User: The target is a PqqD family protein from unclassified Anderseniella: MSQQNIKSDSILIRTSQLPAAELGPDDTVLLDAERGVYYGLEGPARQIWEKLGEETTLDDICNSLIKEYDVERAQCESDTRAFLGELIENGLVKVR

The starting binder is a nanobody: QVQLQESGGGLVQAGGSLRLSCAASGRTSSLSLIGWFRQAPGKEREFVTAIRWSSGSTNYADSVKGRFTISRDNAKNTAYLQMNSLKPEDTAVYYCAGLERNPESMLLIFEYWGQGTQVTVSS

Here is the predicted structure of the unmutated complex.
Amino acid sequence: MSQQNIKSDSILIRTSQLPAAELGPDDTVLLDAERGVYYGLEGPARQIWEKLGEETTLDDICNSLIKEYDVERAQCESDTRAFLGELIENGLVKVR
Amino acid sequence: QVQLQESGGGLVQAGGSLRLSCAASGRTSSLSLIGWFRQAPGKEREFVTAIRWSSGSTNYADSVKGRFTISRDNAKNTAYLQMNSLKPEDTAVYYCAGLERNPESMLLIFEYWGQGTQVTVSS
């Protein structure tokens, strides 16, 4: 499957609100009942998912993450872009 | 690469207790989470609880908090679900599921599932 390039100012949002269970401060489990799939989100992925509850951008996500994690901005953008791509491929997030 | 086998299901009266086991075999060192899910007749499968393989951190669905406890025995590669104060609405097939760590992805899927064990709670 091909992946859309995500610009730093592209507007991103979840496609729907999935039921979620937190597994302590680091983990979240999501249920996509229509597809019968259970996703695990760990660490930074959980935080990114939370921010996607409202319209946001890659830039805003990375601004938030570098305040909490010891990571270079370029690495944060690369990892976040890759994760957002996975979410888009699975139909969990859309670009507006 | 990971096999999961549930046991311990059965018939129990409301207010009773039951303990389920989930024995893991194969490449169990790659597991990140072990979870329990259940499916009642005519309903969608739902999350019950999960435990992080390494740290022992746990979480529970609201409907079972205070009544169910998940635990793990690392030496036996087995997870347990202690179910107390059982109610008729807990009647379901209970599935053990495993989520494998994948360093190339932050979006992980429960890929390994047991065959299920029936729990029936009579009033």

Where do they meet?

Advisor: The binder's CDR3 loop pairs backbone to backbone with target Tyr38 and Gly40 and reaches the helix carrying target Phe83 and Glu86. CDR2 lies over target Leu23, binder arginines form salt bridges with target Asp27 and Glu42, and framework residues gather around target Tyr38. Numbering is sequential along each chain, with no antibody scheme. All structures and outcomes here come from computed predictions, not measurements.

User: The first edit is glutamate in place of binder Leu107. How does it stack up against the start?

Advisor: Far behind in predicted binding. Leucine nestles among target Tyr39, Glu86, Leu87, Asn90 and Leu92, whereas the variant has no reliable pose. A negative charge probably suits neither this largely hydrophobic pocket nor its acidic rim. Leucine stays.

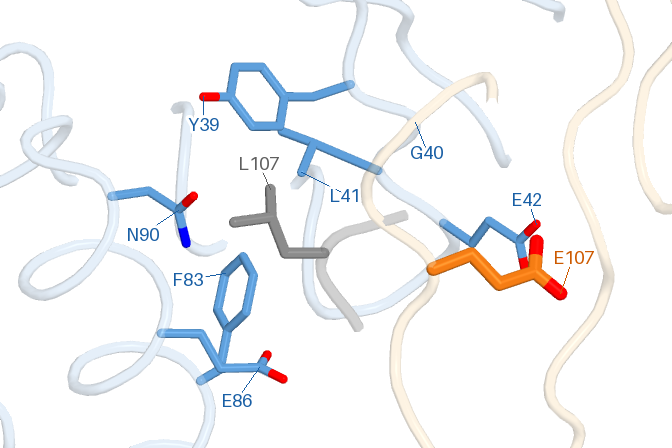
Glutamate (orange) in place of Leu107 (gray), laid onto the earlier pose, with target residues including Tyr39, Phe83 and Glu86 in blue. The close-ups each come from a single predicted structure, whose polar contacts are dashed; the text counts only contacts that most of the models share.

User: What happens to binding with leucine in place of Phe110?

Advisor: It is predicted to go down, so phenylalanine stays. The ring rests on target Val29 and Tyr38. Leucine may cover them less well, but the variant's placement is too uncertain to tell.

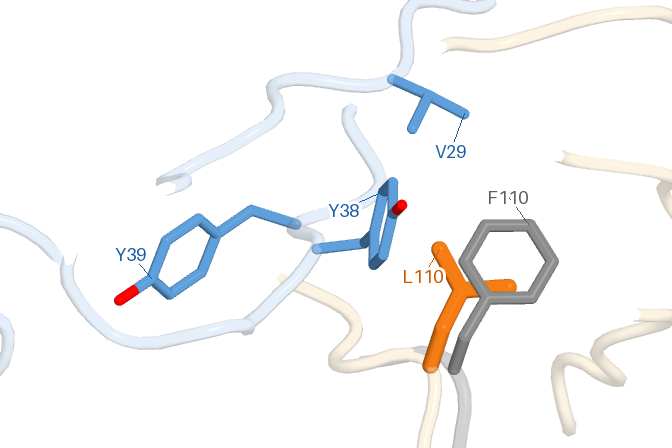
Leucine in place of Phe110, with target Val29, Tyr38 and Tyr39.

User: Does tyrosine in place of Ala50, together with leucine in place of Phe110, improve binding?

Advisor: No, a large regression is predicted, and both are dropped. Alanine sits against target Leu23, and again no dependable pose emerges for the variant. The pair fares worse than the leucine edit alone, suggesting that tyrosine is too bulky here.

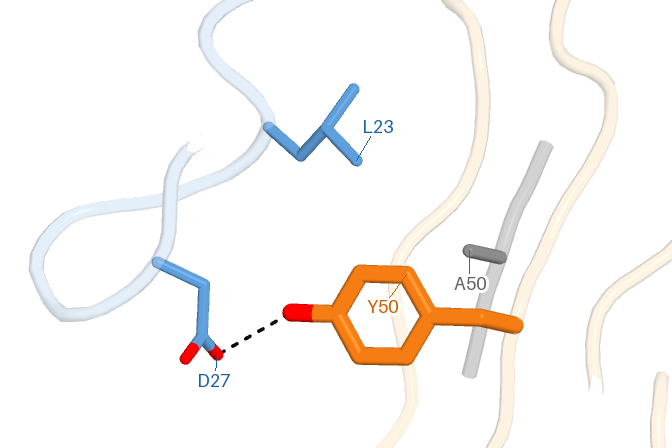
Tyrosine in place of Ala50, with target Leu23 and Asp27.

User: Is asparagine in place of Ser57 an improvement over the start?

Advisor: Yes, a predicted improvement, making this the best design so far. Serine has no consistent contact, while the longer asparagine touches target Leu23 and hydrogen-bonds to its backbone, which may explain the gain. Binder Glu44, Phe47 and Arg52 also gain packing against target Ala33, Leu31 and Glu42, respectively.

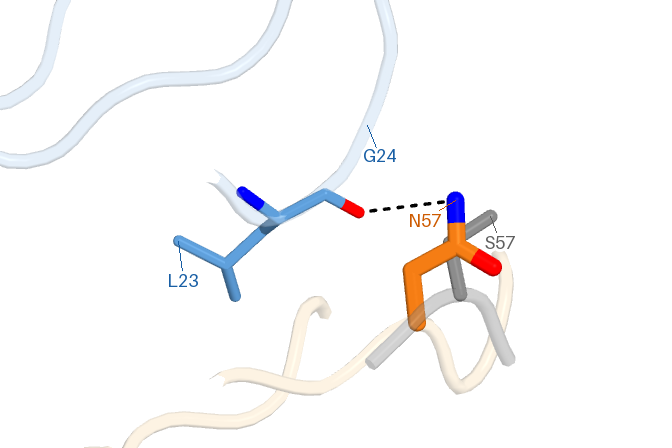
Asparagine in place of Ser57, with target Leu23 and Gly24.

User: If phenylalanine in place of Ser32 were the only difference from that design, would binding remain the same?

Advisor: No, it is predicted to increase greatly, and the edit is kept. Serine only grazes target Glu42, whereas the ring lies against it, probably helped by its greater reach. Nearby, binder Arg101 gains a salt bridge to target Glu42, Ala50 meets target Leu23, and Arg52 shifts its packing to target Asp27, although Asn57 loses its hydrogen bond.

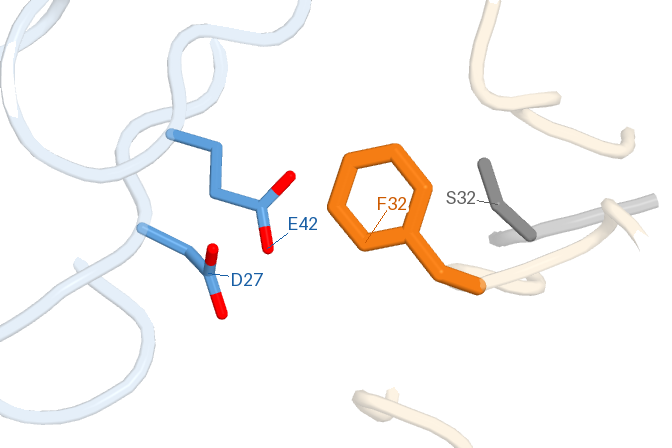
Phenylalanine in place of Ser32, with target Asp27 and Glu42.

User: Does proline in place of Ile109 make a stronger binder or a weaker one?

Advisor: A much weaker one by prediction, so isoleucine stays. Both residues touch target Tyr39, but neighbouring binder Leu108 loses its packing against target Gly40. Proline's constrained backbone may distort the stretch that pairs with the target strand.

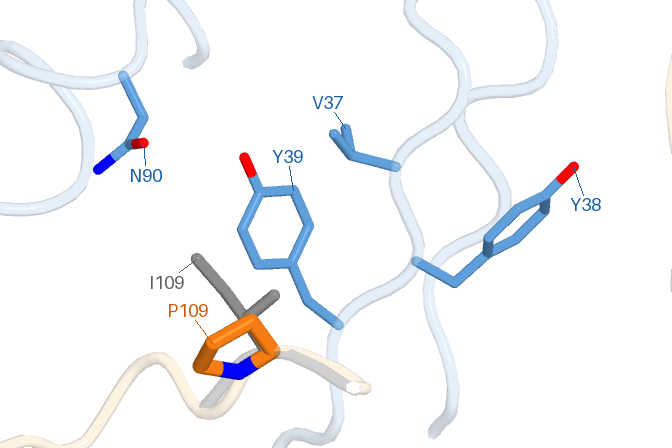
Proline in place of Ile109, with target Val37, Tyr38, Tyr39 and Asn90.

User: How does isoleucine in place of Asn57 stack up against the best design so far?

Advisor: Far behind in predicted binding, so asparagine stays. Both lie against target Leu23, and the contacts do not explain the gap.

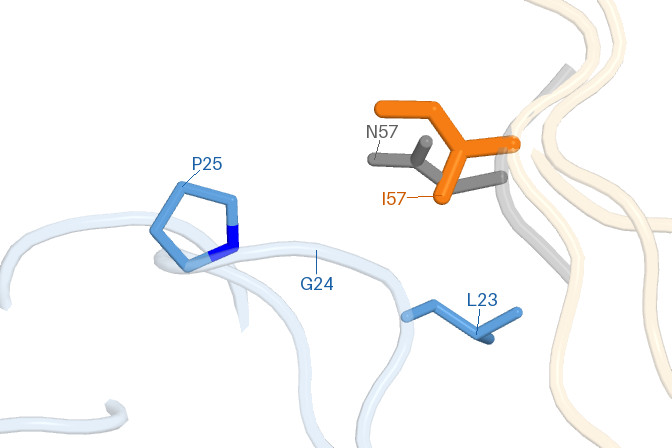
Isoleucine in place of Asn57, with target Leu23, Gly24 and Pro25.

User: What happens to binding with glycine in place of Ala50?

Advisor: It is expected to go down. Without alanine's methyl group, this position hardly reaches target Leu23. Binder Asn57 also loses that contact, though binder Leu33 gains it. Alanine stays, and the earlier tyrosine trial supports the idea that this space fits a small side chain.

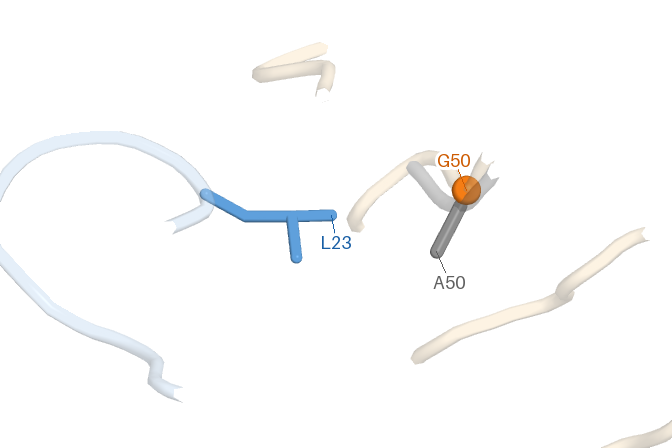
Glycine in place of Ala50, with target Leu23.

User: Does valine in place of Leu108 represent an improvement in binding?

Advisor: No, a large predicted regression, so leucine stays. Both residues touch target Gly40 and share a backbone hydrogen bond with it, and binder Leu33 gains contact with target Leu23. Nothing in those contacts accounts for the loss.

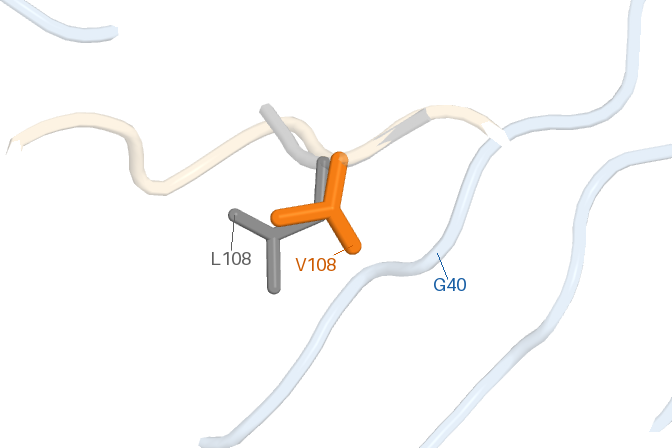
Valine in place of Leu108, with target Gly40.

User: Is isoleucine in place of Leu33, with lysine in place of Arg52, an improvement over the best design so far?

Advisor: Yes, a predicted improvement, and both carry forward. Leucine only brushes target Leu23, Asp27 and Val29, while isoleucine settles against Leu23. Lysine keeps arginine's salt bridge to target Asp27 but not the one to Glu42. Binder Phe32 gains contact with target Asp27, while binder Glu44 and Asn59 lose some packing. The local fit may be snugger, but neither edit can be credited alone.

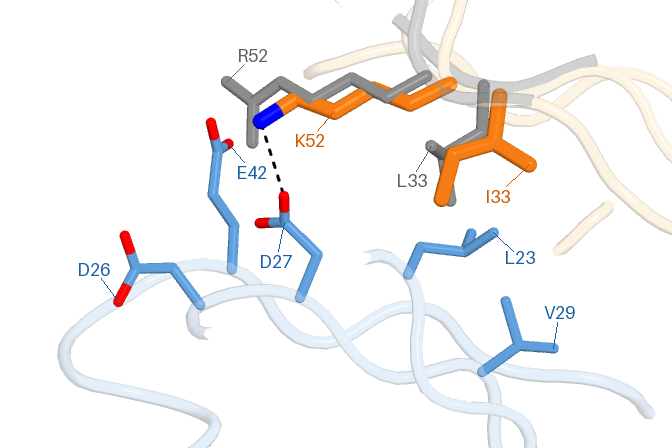
Lysine in place of Arg52 and isoleucine in place of Leu33, with target Leu23, Asp27, Val29 and Glu42.

User: With phenylalanine in place of Ile33 and isoleucine in place of Phe110 as the only differences, would binding remain the same?

Advisor: No, it is predicted to decrease sharply, and neither is kept. The new ring at 33 reaches target Val29 as well as Leu23, while position 110 loses target Val29 and retains Tyr38. Binder Lys52 and Asn57 gain polar contacts, but binder Leu99 leaves target Gly40. Losing the ring at 110 is a plausible cause, though this trial does not isolate it.

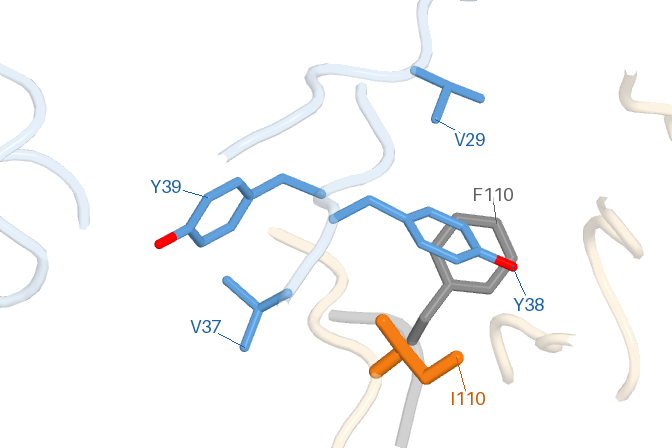
Isoleucine in place of Phe110, with target Val29, Val37, Tyr38 and Tyr39.

User: Which describes glutamine in place of Ile109 plus isoleucine in place of Phe110: a stronger binder or a weaker one?

Advisor: A far weaker one in the predictions, so both are dropped. Position 109 trades packing against target Tyr39 for contact and a hydrogen bond with target Gly40. Position 110 loses its hold on the target, and binder Arg45 loses its hydrogen bond to target Tyr38. Together, the edits seem to loosen the grip along the strand.

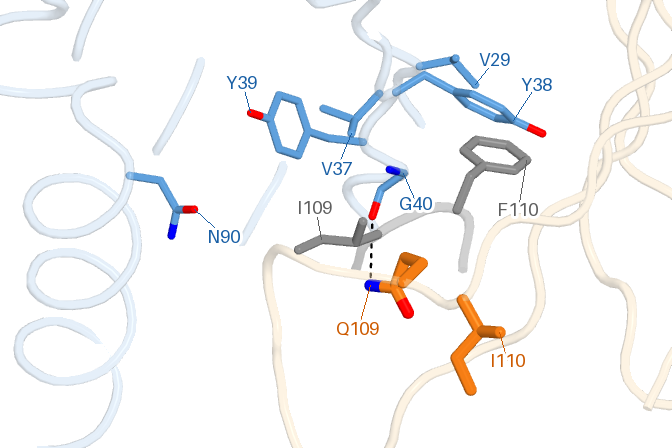
Glutamine in place of Ile109 and isoleucine in place of Phe110, with target Val29, Tyr38, Tyr39 and Gly40.

User: How does phenylalanine in place of Leu107 compare with the best design so far?

Advisor: Far behind in modelled binding, so leucine stays. The ring occupies the same pocket but misses target Leu92, and binder Ser105 and Met106 lose their hydrogen bonds to target Glu86, with the methionine now touching target Asp79. The extra bulk probably nudges the loop out of position.

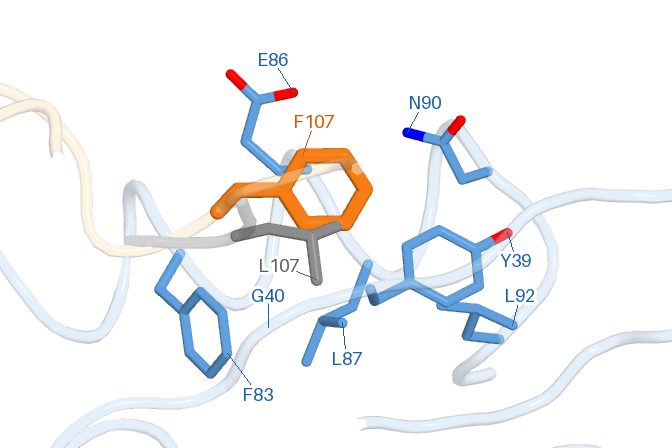
Phenylalanine in place of Leu107, with target Tyr39, Phe83, Glu86, Leu87 and Leu92.

User: What happens to binding with arginine in place of Phe32?

Advisor: It is predicted to stay about level, so phenylalanine remains. Arginine replaces packing against target Asp27 and Glu42 with a salt bridge to the latter. Binder Lys52 also gains a bridge to that glutamate, while binder Arg101 loses its own. These exchanges may roughly cancel.

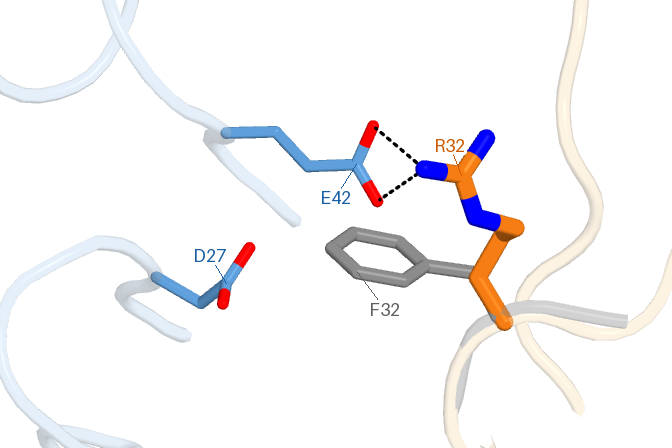
Arginine in place of Phe32, with target Asp27 and Glu42.

User: Does proline in place of Asn59, with isoleucine in place of Leu107, improve binding?

Advisor: No, a large regression is computed, and neither is kept. Proline adds contact with target Leu23 but lacks asparagine's hydrogen bond to the backbone of target Glu22. Isoleucine loses target Asn90 and Leu92, though its backbone bonds to target Glu86. Binder Ala50 and Asn57 also come away from target Leu23. Either edit, or both, could be responsible.

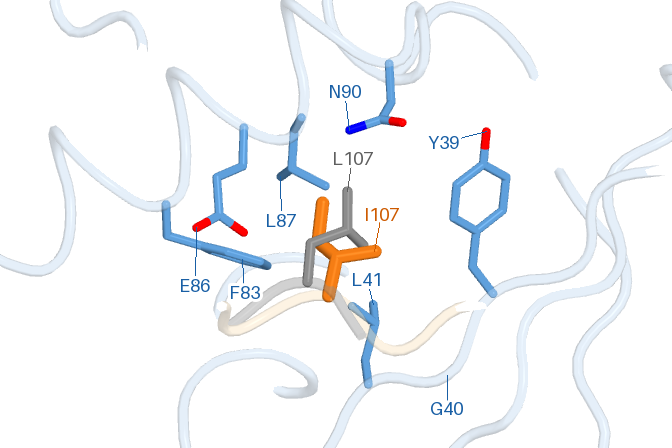
Isoleucine in place of Leu107, with target Tyr39, Phe83, Glu86, Leu87 and Asn90.

User: Is tyrosine in place of Ile51 an improvement?

Advisor: No, predicted binding is on par, and isoleucine stays. Either residue only skims target Leu23, which may be why the swap matters little. Elsewhere, binder Arg101 gains packing against target Glu42, and binder Asn57 loses target Gly24.

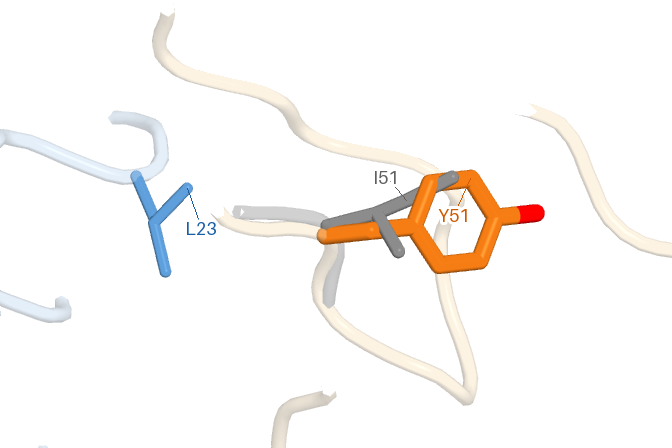
Tyrosine in place of Ile51, with target Leu23.

User: If methionine in place of Phe32 and leucine in place of Phe110 were the only differences, would binding remain the same?

Advisor: No, a steep decrease is predicted, so both rings stay. Methionine keeps target Glu42 but loses Asp27, and leucine keeps target Tyr38 but loses Val29. The leucine edit is unfavorable alone in an earlier trial, so it probably contributes, while methionine's share is unknown.

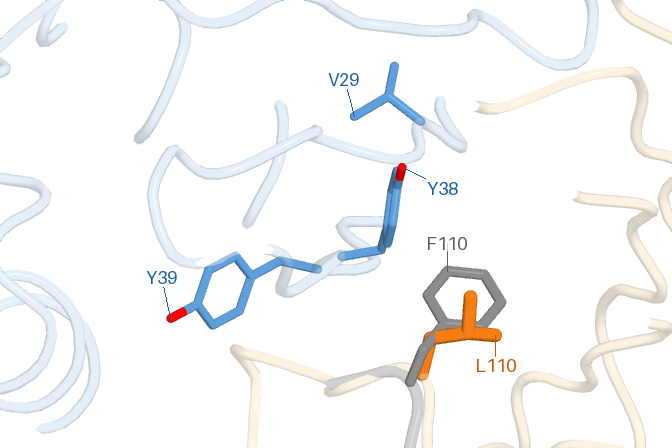
Leucine in place of Phe110, with target Val29, Tyr38 and Tyr39.

User: Does phenylalanine in place of binder Ser29 give a stronger binder or a weaker one?

Advisor: Neither, as it is predicted to bind about equally, and serine stays. Old and new side chains both lack lasting contact with the target, so the ring apparently has nothing to engage.

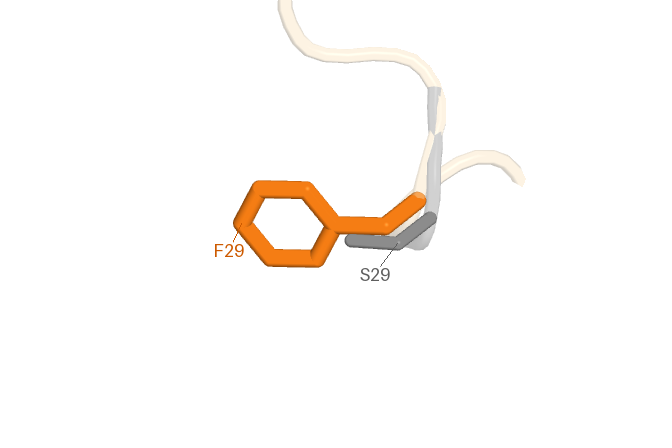
Phenylalanine in place of Ser29, with no target residue close enough to be drawn.

User: Which design is best overall?

Advisor: The one carrying Phe32, Ile33, Lys52 and Asn57, predicted to bind far better than the start and modelled with a confident interface: QVQLQESGGGLVQAGGSLRLSCAASGRTSSLFIIGWFRQAPGKEREFVTAIKWSSGNTNYADSVKGRFTISRDNAKNTAYLQMNSLKPEDTAVYYCAGLERNPESMLLIFEYWGQGTQVTVSS

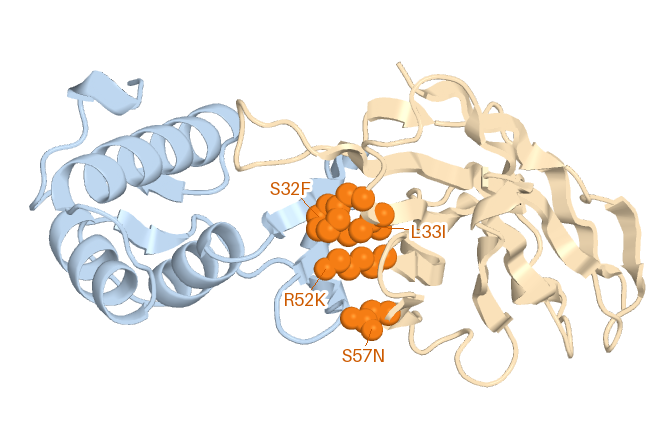
The whole final complex, with the target pale blue, the binder pale orange and side chains that differ from the start as orange spheres.

User: What does this target want from a binder?

Advisor: The predictions favor a closely fitted hydrophobic CDR3 paired with the target strand. Binder Leu107 fills the pocket between target Tyr39 and the helix, where Ser105 and Met106 of the binder hydrogen-bond to target Glu86. Binder Leu108 and Phe110 supply the backbone pairing, with Ile109 against target Tyr39 and the ring at 110 spanning target Val29 and Tyr38. Framework Phe37, Arg45 and Trp113 also hold target Tyr38.

Around target Leu23, they favor a small alanine at binder position 50 and asparagine at 57, with Asn59 bonding to the target backbone nearby. By the acidic target Asp27 and Glu42, they favor a large side chain at 32, either phenylalanine or arginine, with positive charges at 52 and 101. Binder Ile33 and Lys52 are supported only as a pair.

The predictions argue against charge or extra bulk at 107, valine at 108, proline at 109, aliphatic replacements at 110, glycine or tyrosine at 50, and isoleucine at 57. Aromatic rings at the peripheral positions 29 and 51 bring no predicted gain. Shape appears to matter as much as hydrophobicity here, since even swaps between similar nonpolar side chains can be costly.